A binder to this bacterial nucleoside 2-deoxyribosyltransferase must cover a surface of helices and loops where greasy and aromatic side chains lie among charged ones. The problem is to bury the former without crowding them or stranding the latter away from water. All structures and binding effects here come from computation, not measurement.

Target sequence: MVSSYWSERGDEYIRITIITNSIEKRHRPMNQADTIYFAGDLFDHKHLIGNAILADYIEKTSDGRYSCVVPQNFEVVNNRGVEVRNKDLKAVMECDFGLFNFDGPDLDSGTVVEYMFAKLLDIPAVIIRSDIRHSGDGNQNHWNLMVSNYPRVEVVNIFSIGWYREEYQKAGTLDAMTEALYTRIASPIVEALDRVRQTPPLPKPEHFSFDHIYEWAMQFPSNGLAELVDAQFVQDVLERKRAKGLL

Starting binder, a 94-residue minibinder: MKAFDLFEKFFDFLDSDAFEELFGEDGEFYYYLFKAMAMMFFMMAKEEFEENGYSYDDFYDYDFDEDDFFDFFSKNLPEGREGMEEFKKYLESR

Backbone model:
Amino acid sequence: MVSSYWSERGDEYIRITIITNSIEKRHRPMNQADTIYFAGDLFDHKHLIGNAILADYIEKTSDGRYSCVVPQNFEVVNNRGVEVRNKDLKAVMECDFGLFNFDGPDLDSGTVVEYMFAKLLDIPAVIIRSDIRHSGDGNQNHWNLMVSNYPRVEVVNIFSIGWYREEYQKAGTLDAMTEALYTRIASPIVEALDRVRQTPPLPKPEHFSFDHIYEWAMQFPSNGLAELVDAQFVQDVLERKRAKGLL
Amino acid sequence: MKAFDLFEKFFDFLDSDAFEELFGEDGEFYYYLFKAMAMMFFMMAKEEFEENGYSYDDFYDYDFDEDDFFDFFSKNLPEGREGMEEFKKYLESR
Repeated sequence: MVSSYWSERGDEYIRITIITNSIEKRHRPMNQADTIYFAGDLFDHKHLIGNAILADYIEKTSDGRYSCVVPQNFEVVNNRGVEVRNKDLKAVMECDFGLFNFDGPDLDSGTVVEYMFAKLLDIPAVIIRSDIRHSGDGNQNHWNLMVSNYPRVEVVNIFSIGWYREEYQKAGTLDAMTEALYTRIASPIVEALDRVRQTPPLPKPEHFSFDHIYEWAMQFPSNGLAELVDAQFVQDVLERKRAKGLL
Repeated sequence: MKAFDLFEKFFDFLDSDAFEELFGEDGEFYYYLFKAMAMMFFMMAKEEFEENGYSYDDFYDYDFDEDDFFDFFSKNLPEGREGMEEFKKYLESR
């Protein structure tokens, strides 16, 4: 009876009904995927689309066990450094994991800030590196030494040129190559996420808890983070993470 | 002090016996806490430096007011004041 009104024009109304049903099915209650804050250099179209594709294939390859939050998709009203950083730091605090793409000739400072904030909160993380030029840095990679070796961190090295060449030679289309390559890249990342999920939190002093660390972090000196998060937000995040066994 | 020198001396301090003795059996926790906080400080300062139109390469030669670094830790990090008082002693003895 209800859809008969919409089907009086034939195909157009049928399409509308189908779209509405698809939207409703997307809102179905699901077991909560573990959320991943996916950070990396976003200063060109190659990084933007590459990170978006990889995020999609991590979700697919994990059969929906992981879901990436990609900060390039955040709505930003005023664009400026502290406001953008605070939105990103809120998302770091909210997510169950961090995924940090440290590709590039130097470590991106915004990505390092987000990574270090995650480590202050003892959030499990995966670092990915696919830049074949990395060995060319000058006086040792002090930045790389400073970001690796933290507790609850896995480093995944991607043999970008070799894997690209192999999948290029096999693929009949760019779409087929993209699927094969990013499935191949996503697999070790999902495996690393599974391993850090099992890594216990860093032991804390007797009188410190995640409650104290998160309450301190919401007041972090970036001026304005406490305007985006409050005590109830922190409590909700901690409850969710405890229920998942991540704390 | 130049940003590069302050950064290097602070990480030398984190590896020192003075730092290890300060926190005892909790030393591993405070090591990573202070290390992460220092990295955040320098990267946030670097971003602000570049937003004001200065070269990234010039950042490491920039003459930091050491008190800004000490105040950042003392005000914003659990046990930050105690750590910075010991770091000041470390700098003076070196």

The binder lays its third helix across the site, flanked by its first and fifth. Each design modifies the current lead, initially this starting sequence. Residues named from position 85 upward are the target's; lower numbers, and all swaps, are the binder's.

## Design 1

With F7V and L33M, affinity will probably stay put. Valine in the first helix no longer reaches the target's Met146, while Met33 keeps Leu120 and extends to Trp216. Loss and gain may cancel, or both may be minor. The lead stands.

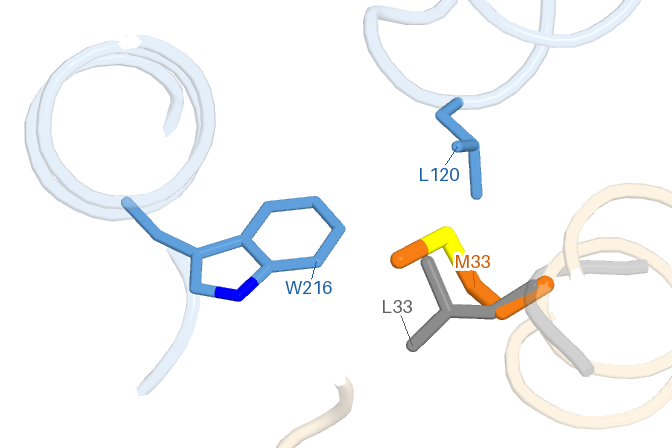
L33M beside Leu120 and Trp216, with the old side chain gray, the new one orange and target residues blue. These views use one predicted model apiece and draw its polar contacts as dashes; a bond that most other predictions lack is treated as absent in the text.

## Design 2

Consider Y30R, M39H and F72W, which are predicted to hurt binding. Arg30 leaves Pro205 for Phe208 and a hydrogen bond to His207. His39 stays against Met116 and Met146 and bonds to Tyr150, while Trp72 loses Phe220. The new hydrogen bonds may not repay placing polar groups against greasy surfaces.

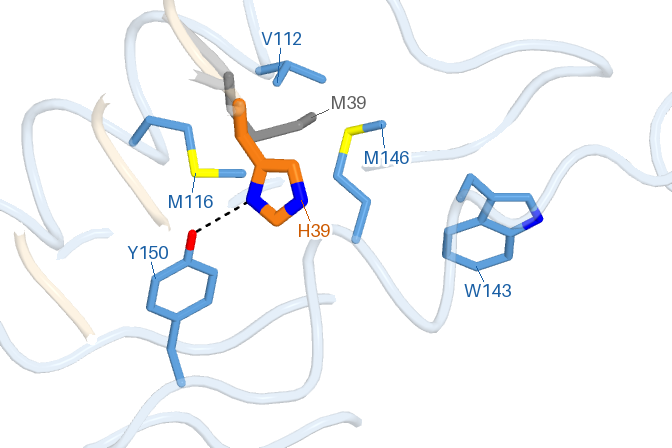
M39H among the target's Met116, Met146 and Tyr150.

## Design 3

Y30N, K35D and M43F look set to weaken binding greatly in the model. Asn30 gives up Pro205, and Asp35 trades lysine's contact with Met146 and Tyr150 for a hydrogen bond to Tyr150. Phe43 adds Trp143, but the binder's Ala36 and Met40 lose Leu120, suggesting that the helix sits less snugly.

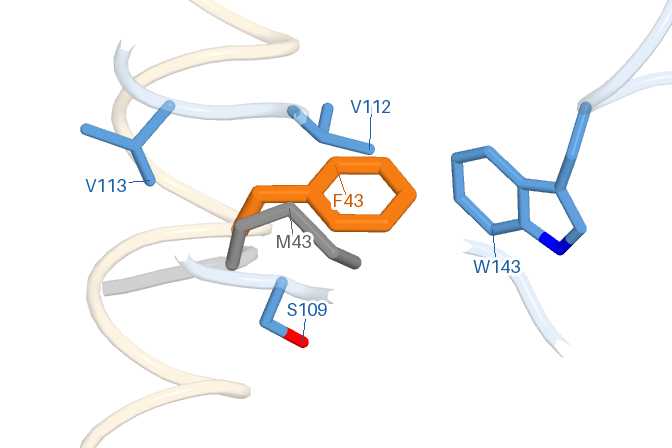
M43F near the target's Ser109, Val112 and Trp143.

## Design 4

Given D26I, A36M and N76M, affinity will probably fall sharply. Ile26 still meets Pro205, and Met76 adds nonpolar contact with Trp216 and Phe220. Met36 reaches Lys119 but forfeits alanine's backbone hydrogen bond to Tyr150, and the salt bridge from the binder's Glu47 to Arg85 disappears. Bulk at 36 may prop the helix away from the target.

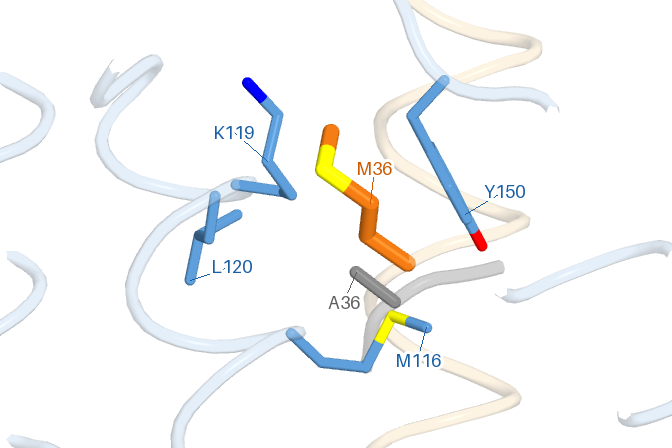
A36M among the target's Met116, Lys119, Leu120 and Tyr150.

## Design 5

Take F7L, M40P and M43V, which are expected to hurt binding. Leu7 retains Met146, and Val43 shifts from Val112 to Val113. Pro40 keeps Phe220 but abandons Met116, Phe117 and Leu120. Proline also lacks the amide hydrogen that a helix needs, making it the likeliest culprit.

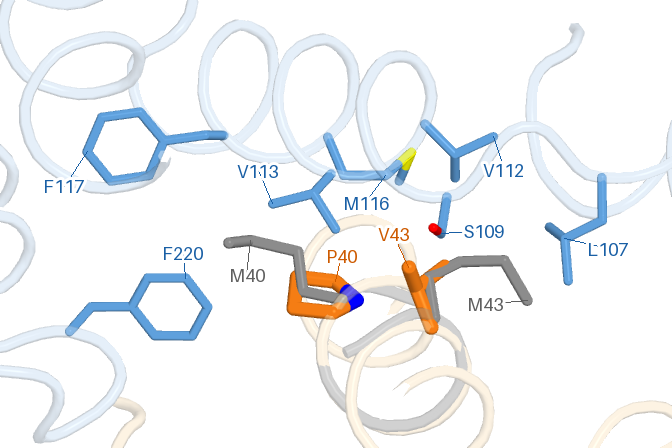
M40P and M43V facing the target's Ser109, Val113, Met116, Phe117 and Phe220.

## Design 6

E8F and L33Q seem to help binding, as modelled. Phe8 rests against His142, where glutamate had no lasting contact. Gln33 preserves leucine's contact with Leu120 and adds a hydrogen bond to its backbone. Either could explain the gain, and both carry forward in the new lead.

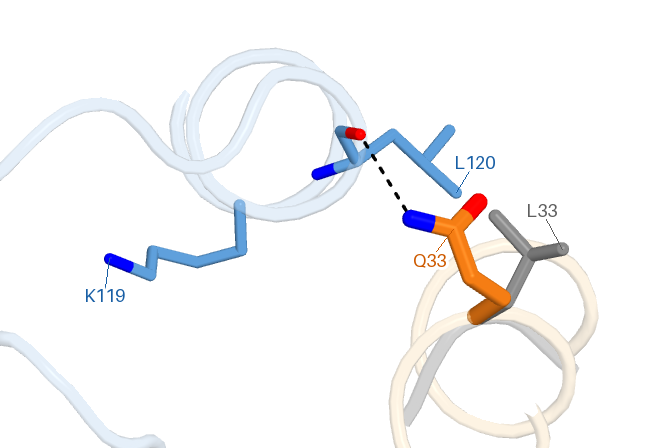
L33Q beside the target's Lys119 and Leu120.

## Design 7

With M37I and F72W, affinity will probably hold steady. Ile37 meets Leu120, Trp216 and Phe220 just as methionine does, and Trp72 this time retains Phe220. Like replaces like, and the lead is unchanged.

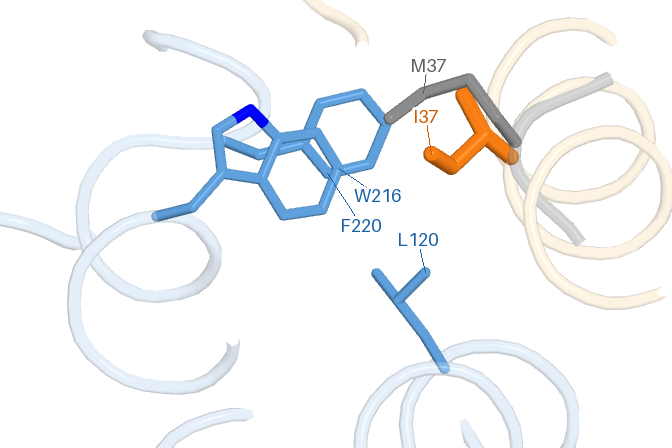
M37I near the target's Leu120, Trp216 and Phe220, with the old binder laid onto the new pose.

## Design 8

Consider F29Y and A36V, which are predicted to hurt binding. Tyr29 keeps most of phenylalanine's contacts along the target's loop but loses Ile213. Val36 retains its neighbours yet drops the backbone bond to Tyr150, as methionine did, again suggesting that space there is tight.

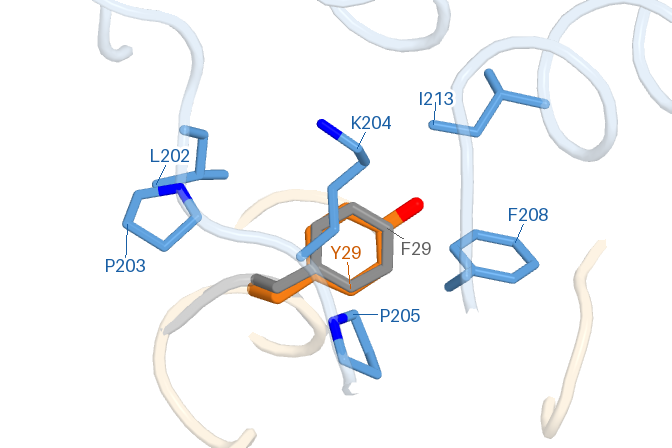
F29Y among the target's Leu202, Lys204, Pro205, Phe208 and Ile213.

## Design 9

F29M and M37Q appear to weaken binding in the model. Met29 holds only Phe208, releasing Leu202, Lys204, Pro205 and Ile213. Gln37 loses Leu120 and puts a polar amide against Trp216 and Phe220. A broad ring probably fills the hollow around position 29 better than a flexible chain.

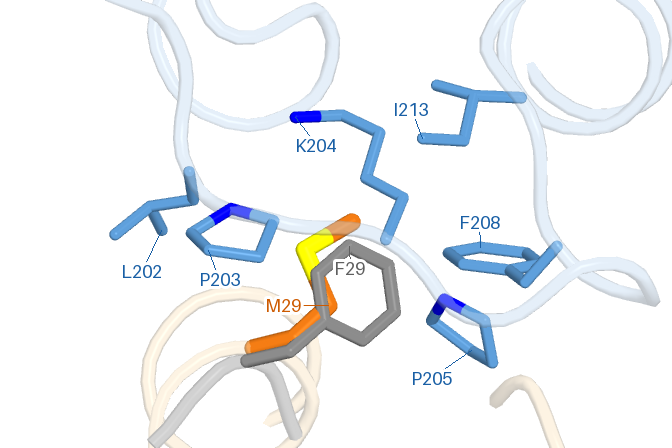
F29M beside the target's Leu202, Pro205, Phe208 and Ile213.

## Design 10

Given K35N, F42A and E47D, affinity will probably stay about the same. Asn35 replaces contact with Met146 and Tyr150 by a hydrogen bond to Tyr150, and Ala42 loses Trp143. The shorter Asp47 gives up the Arg85 salt bridge but bonds to Ser109. The lost contacts seem dispensable or compensated, and the lead stands.

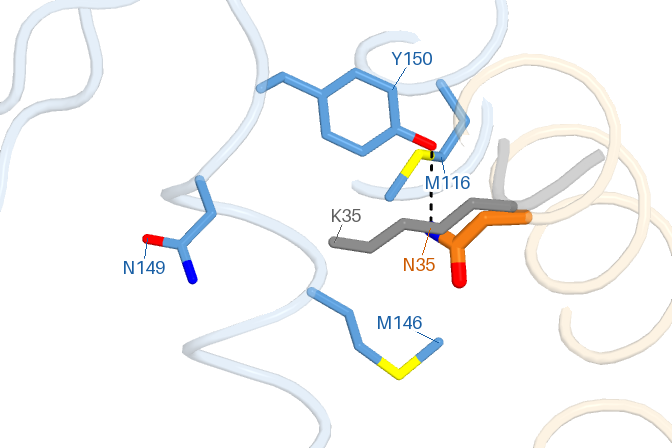
K35N near the target's Met146, Asn149 and Tyr150.

## Design 11

Take Q33E, A36L and E51Q, which are expected to hurt binding severely. Glu33 merely grazes Leu120; unlike glutamine, a carboxylate cannot donate a hydrogen bond to a backbone carbonyl. Leu36, like the other enlargements there, loses the Tyr150 backbone bond. Position 51 has little contact either way.

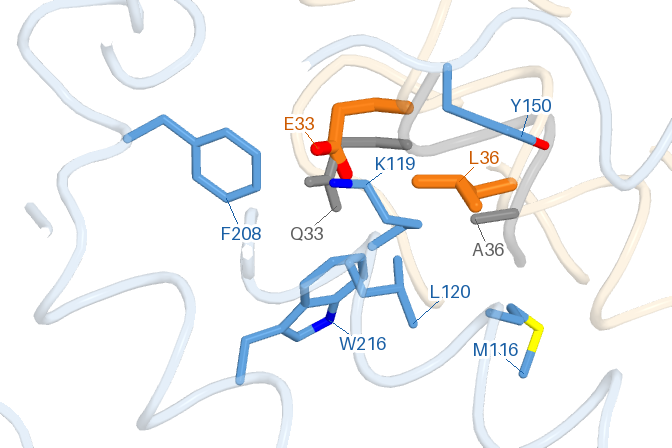
A36L and Q33E facing the target's Met116, Lys119, Leu120 and Tyr150.

## Design 12

F29Y, Y56E and Y60D seem to help binding, as modelled, and all three enter the lead. With Ala36 intact, Tyr29 keeps all of phenylalanine's partners, including Ile213. In the fourth helix, Asp60 preserves tyrosine's hydrogen bond to Trp143, while Glu56 lands near Asp106, a potentially repulsive pairing. These contacts do not explain the gain. New ones elsewhere may contribute: the binder's Phe4, Tyr30 and Phe59 now meet His142, Phe208 and Trp143, respectively.

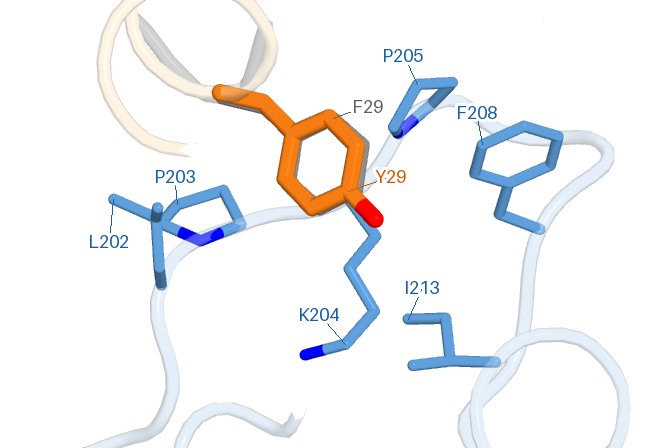
F29Y against the target's Leu202, Lys204, Pro205, Phe208 and Ile213.

## Design 13

With F4D, M39L and F59Y, affinity will probably decrease. Leu39 keeps Met116, Trp143 and Met146. However, Asp4 leaves His142, Tyr59 leaves Trp143, and the binder's Asp60 loses its hydrogen bond. Thinner aromatic cover on this flank is the likely cost.

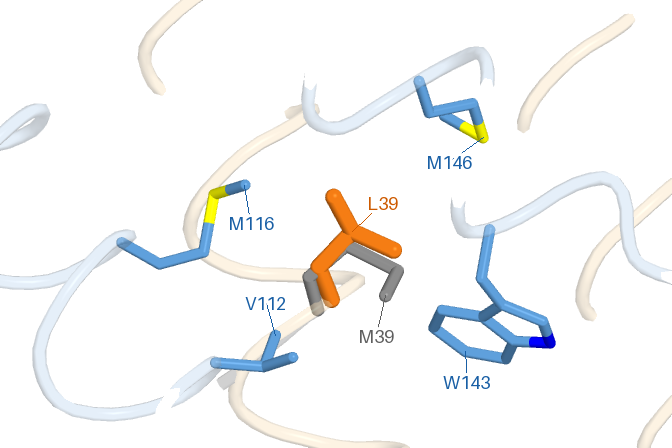
M39L among the target's Met116, Trp143 and Met146.

## Design 14

Consider F7M, E28K and M43A, which are predicted to leave binding much as it is. Met7 loses Trp143 but holds His142 and Met146. Lys28 touches Leu202 despite the reversed charge, and even Ala43 reaches Ser109, Val112 and Trp143. These positions appear tolerant, and the lead remains.

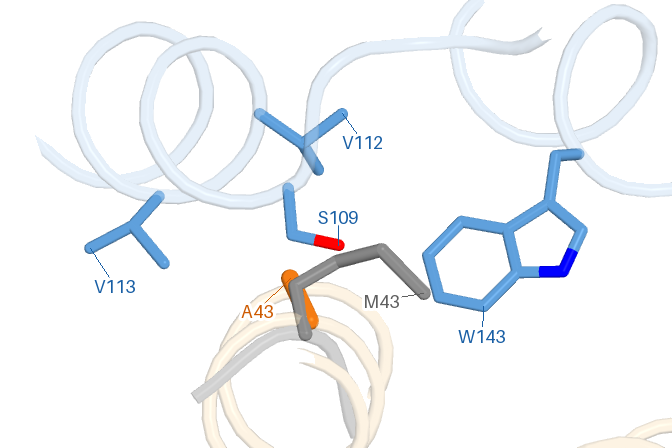
M43A near the target's Ser109, Val112 and Trp143.

## Design 15

Y29F, Y32S and M40V look set to weaken binding greatly in the model. Restoring Phe29 preserves that position's contacts, so suspicion falls on the others. Ser32 only skims Tyr150, Pro151 and Leu202, which tyrosine's ring covers. Val40 exchanges Phe117 for Phe220, and its branched side chain is less suited to a helix.

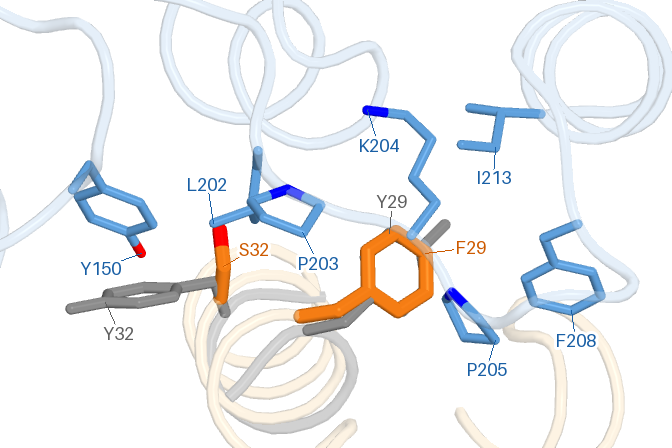
Y29F and Y32S beside the target's Tyr150, Leu202, Pro205, Phe208 and Ile213.

## Design 16

Given E47N and F59V, affinity will probably drop. Neutral Asn47 touches Ser109 but cannot form the Arg85 salt bridge. Val59 loses Trp143, and the first helix loosens from His142 and Met146. Since design 10 tolerates losing the bridge, the aromatic flank may matter more, although the charge at 47 could also count.

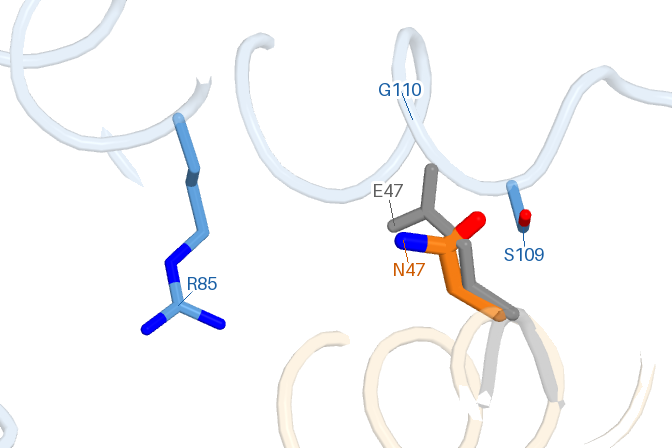
E47N near the target's Arg85, Ser109 and Gly110.

## Design 17

Take Q33Y, N76S and L77Q, which are expected to hurt binding severely. In the lead, Gln33 touches Leu120, Asn76 hydrogen-bonds to Trp216 and Ser222, and Leu77 leans on Trp216. The variant cannot be placed reliably on the target, so its contacts offer no explanation.

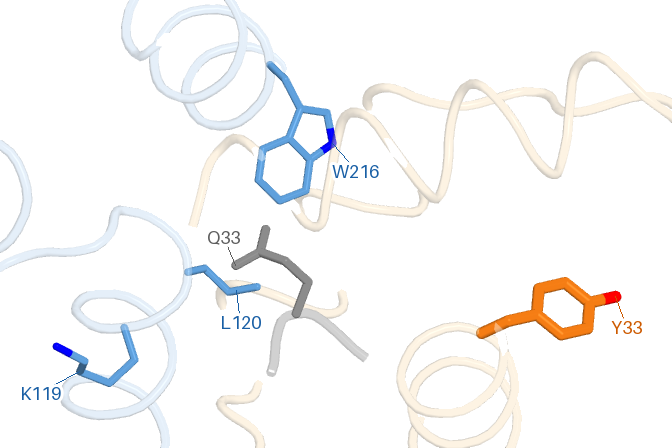
Q33Y near the target's Lys119, Leu120 and Trp216, with the variant laid onto the earlier design's pose.

## The resulting binder

Design 12 is the best overall, carrying E8F, F29Y, L33Q, Y56E and Y60D. Its interface is modelled with confidence, and it is predicted to bind better than the start.

Final sequence: MKAFDLFFKFFDFLDSDAFEELFGEDGEYYYYQFKAMAMMFFMMAKEEFEENGYSEDDFDDYDFDEDDFFDFFSKNLPEGREGMEEFKKYLESR

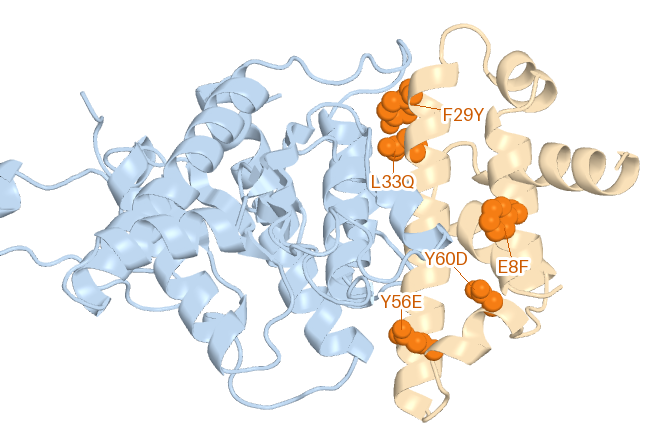
The final complex, with the target pale blue, the binder pale orange and side chains that differ from the start as orange spheres.

## What this target wants

Because swaps are always tested in groups, preferences at single positions are inferences. The predictions favor a largely nonpolar third helix, with alanine at binder position 36 close against Met116, Leu120 and Tyr150. Aromatic rings suit 29 and 30 along the target's Leu202–Phe208 loop, and 32 beside Tyr150. Methionine suits 39 and 40, methionine or isoleucine suits 37, and glutamine at 33 can offer Leu120's backbone a hydrogen bond.

On the flanks, they favor phenylalanines at 4, 8 and 59 around His142 and Trp143, and retaining Asn76 and Leu77 by Trp216. An acidic residue at 47 is the safer choice near Arg85, while 7, 28, 42 and 43 allow some latitude. The predictions argue against enlarging Ala36, placing proline or valine at 40, charging position 33, or stripping the rings from 29, 30 and 32.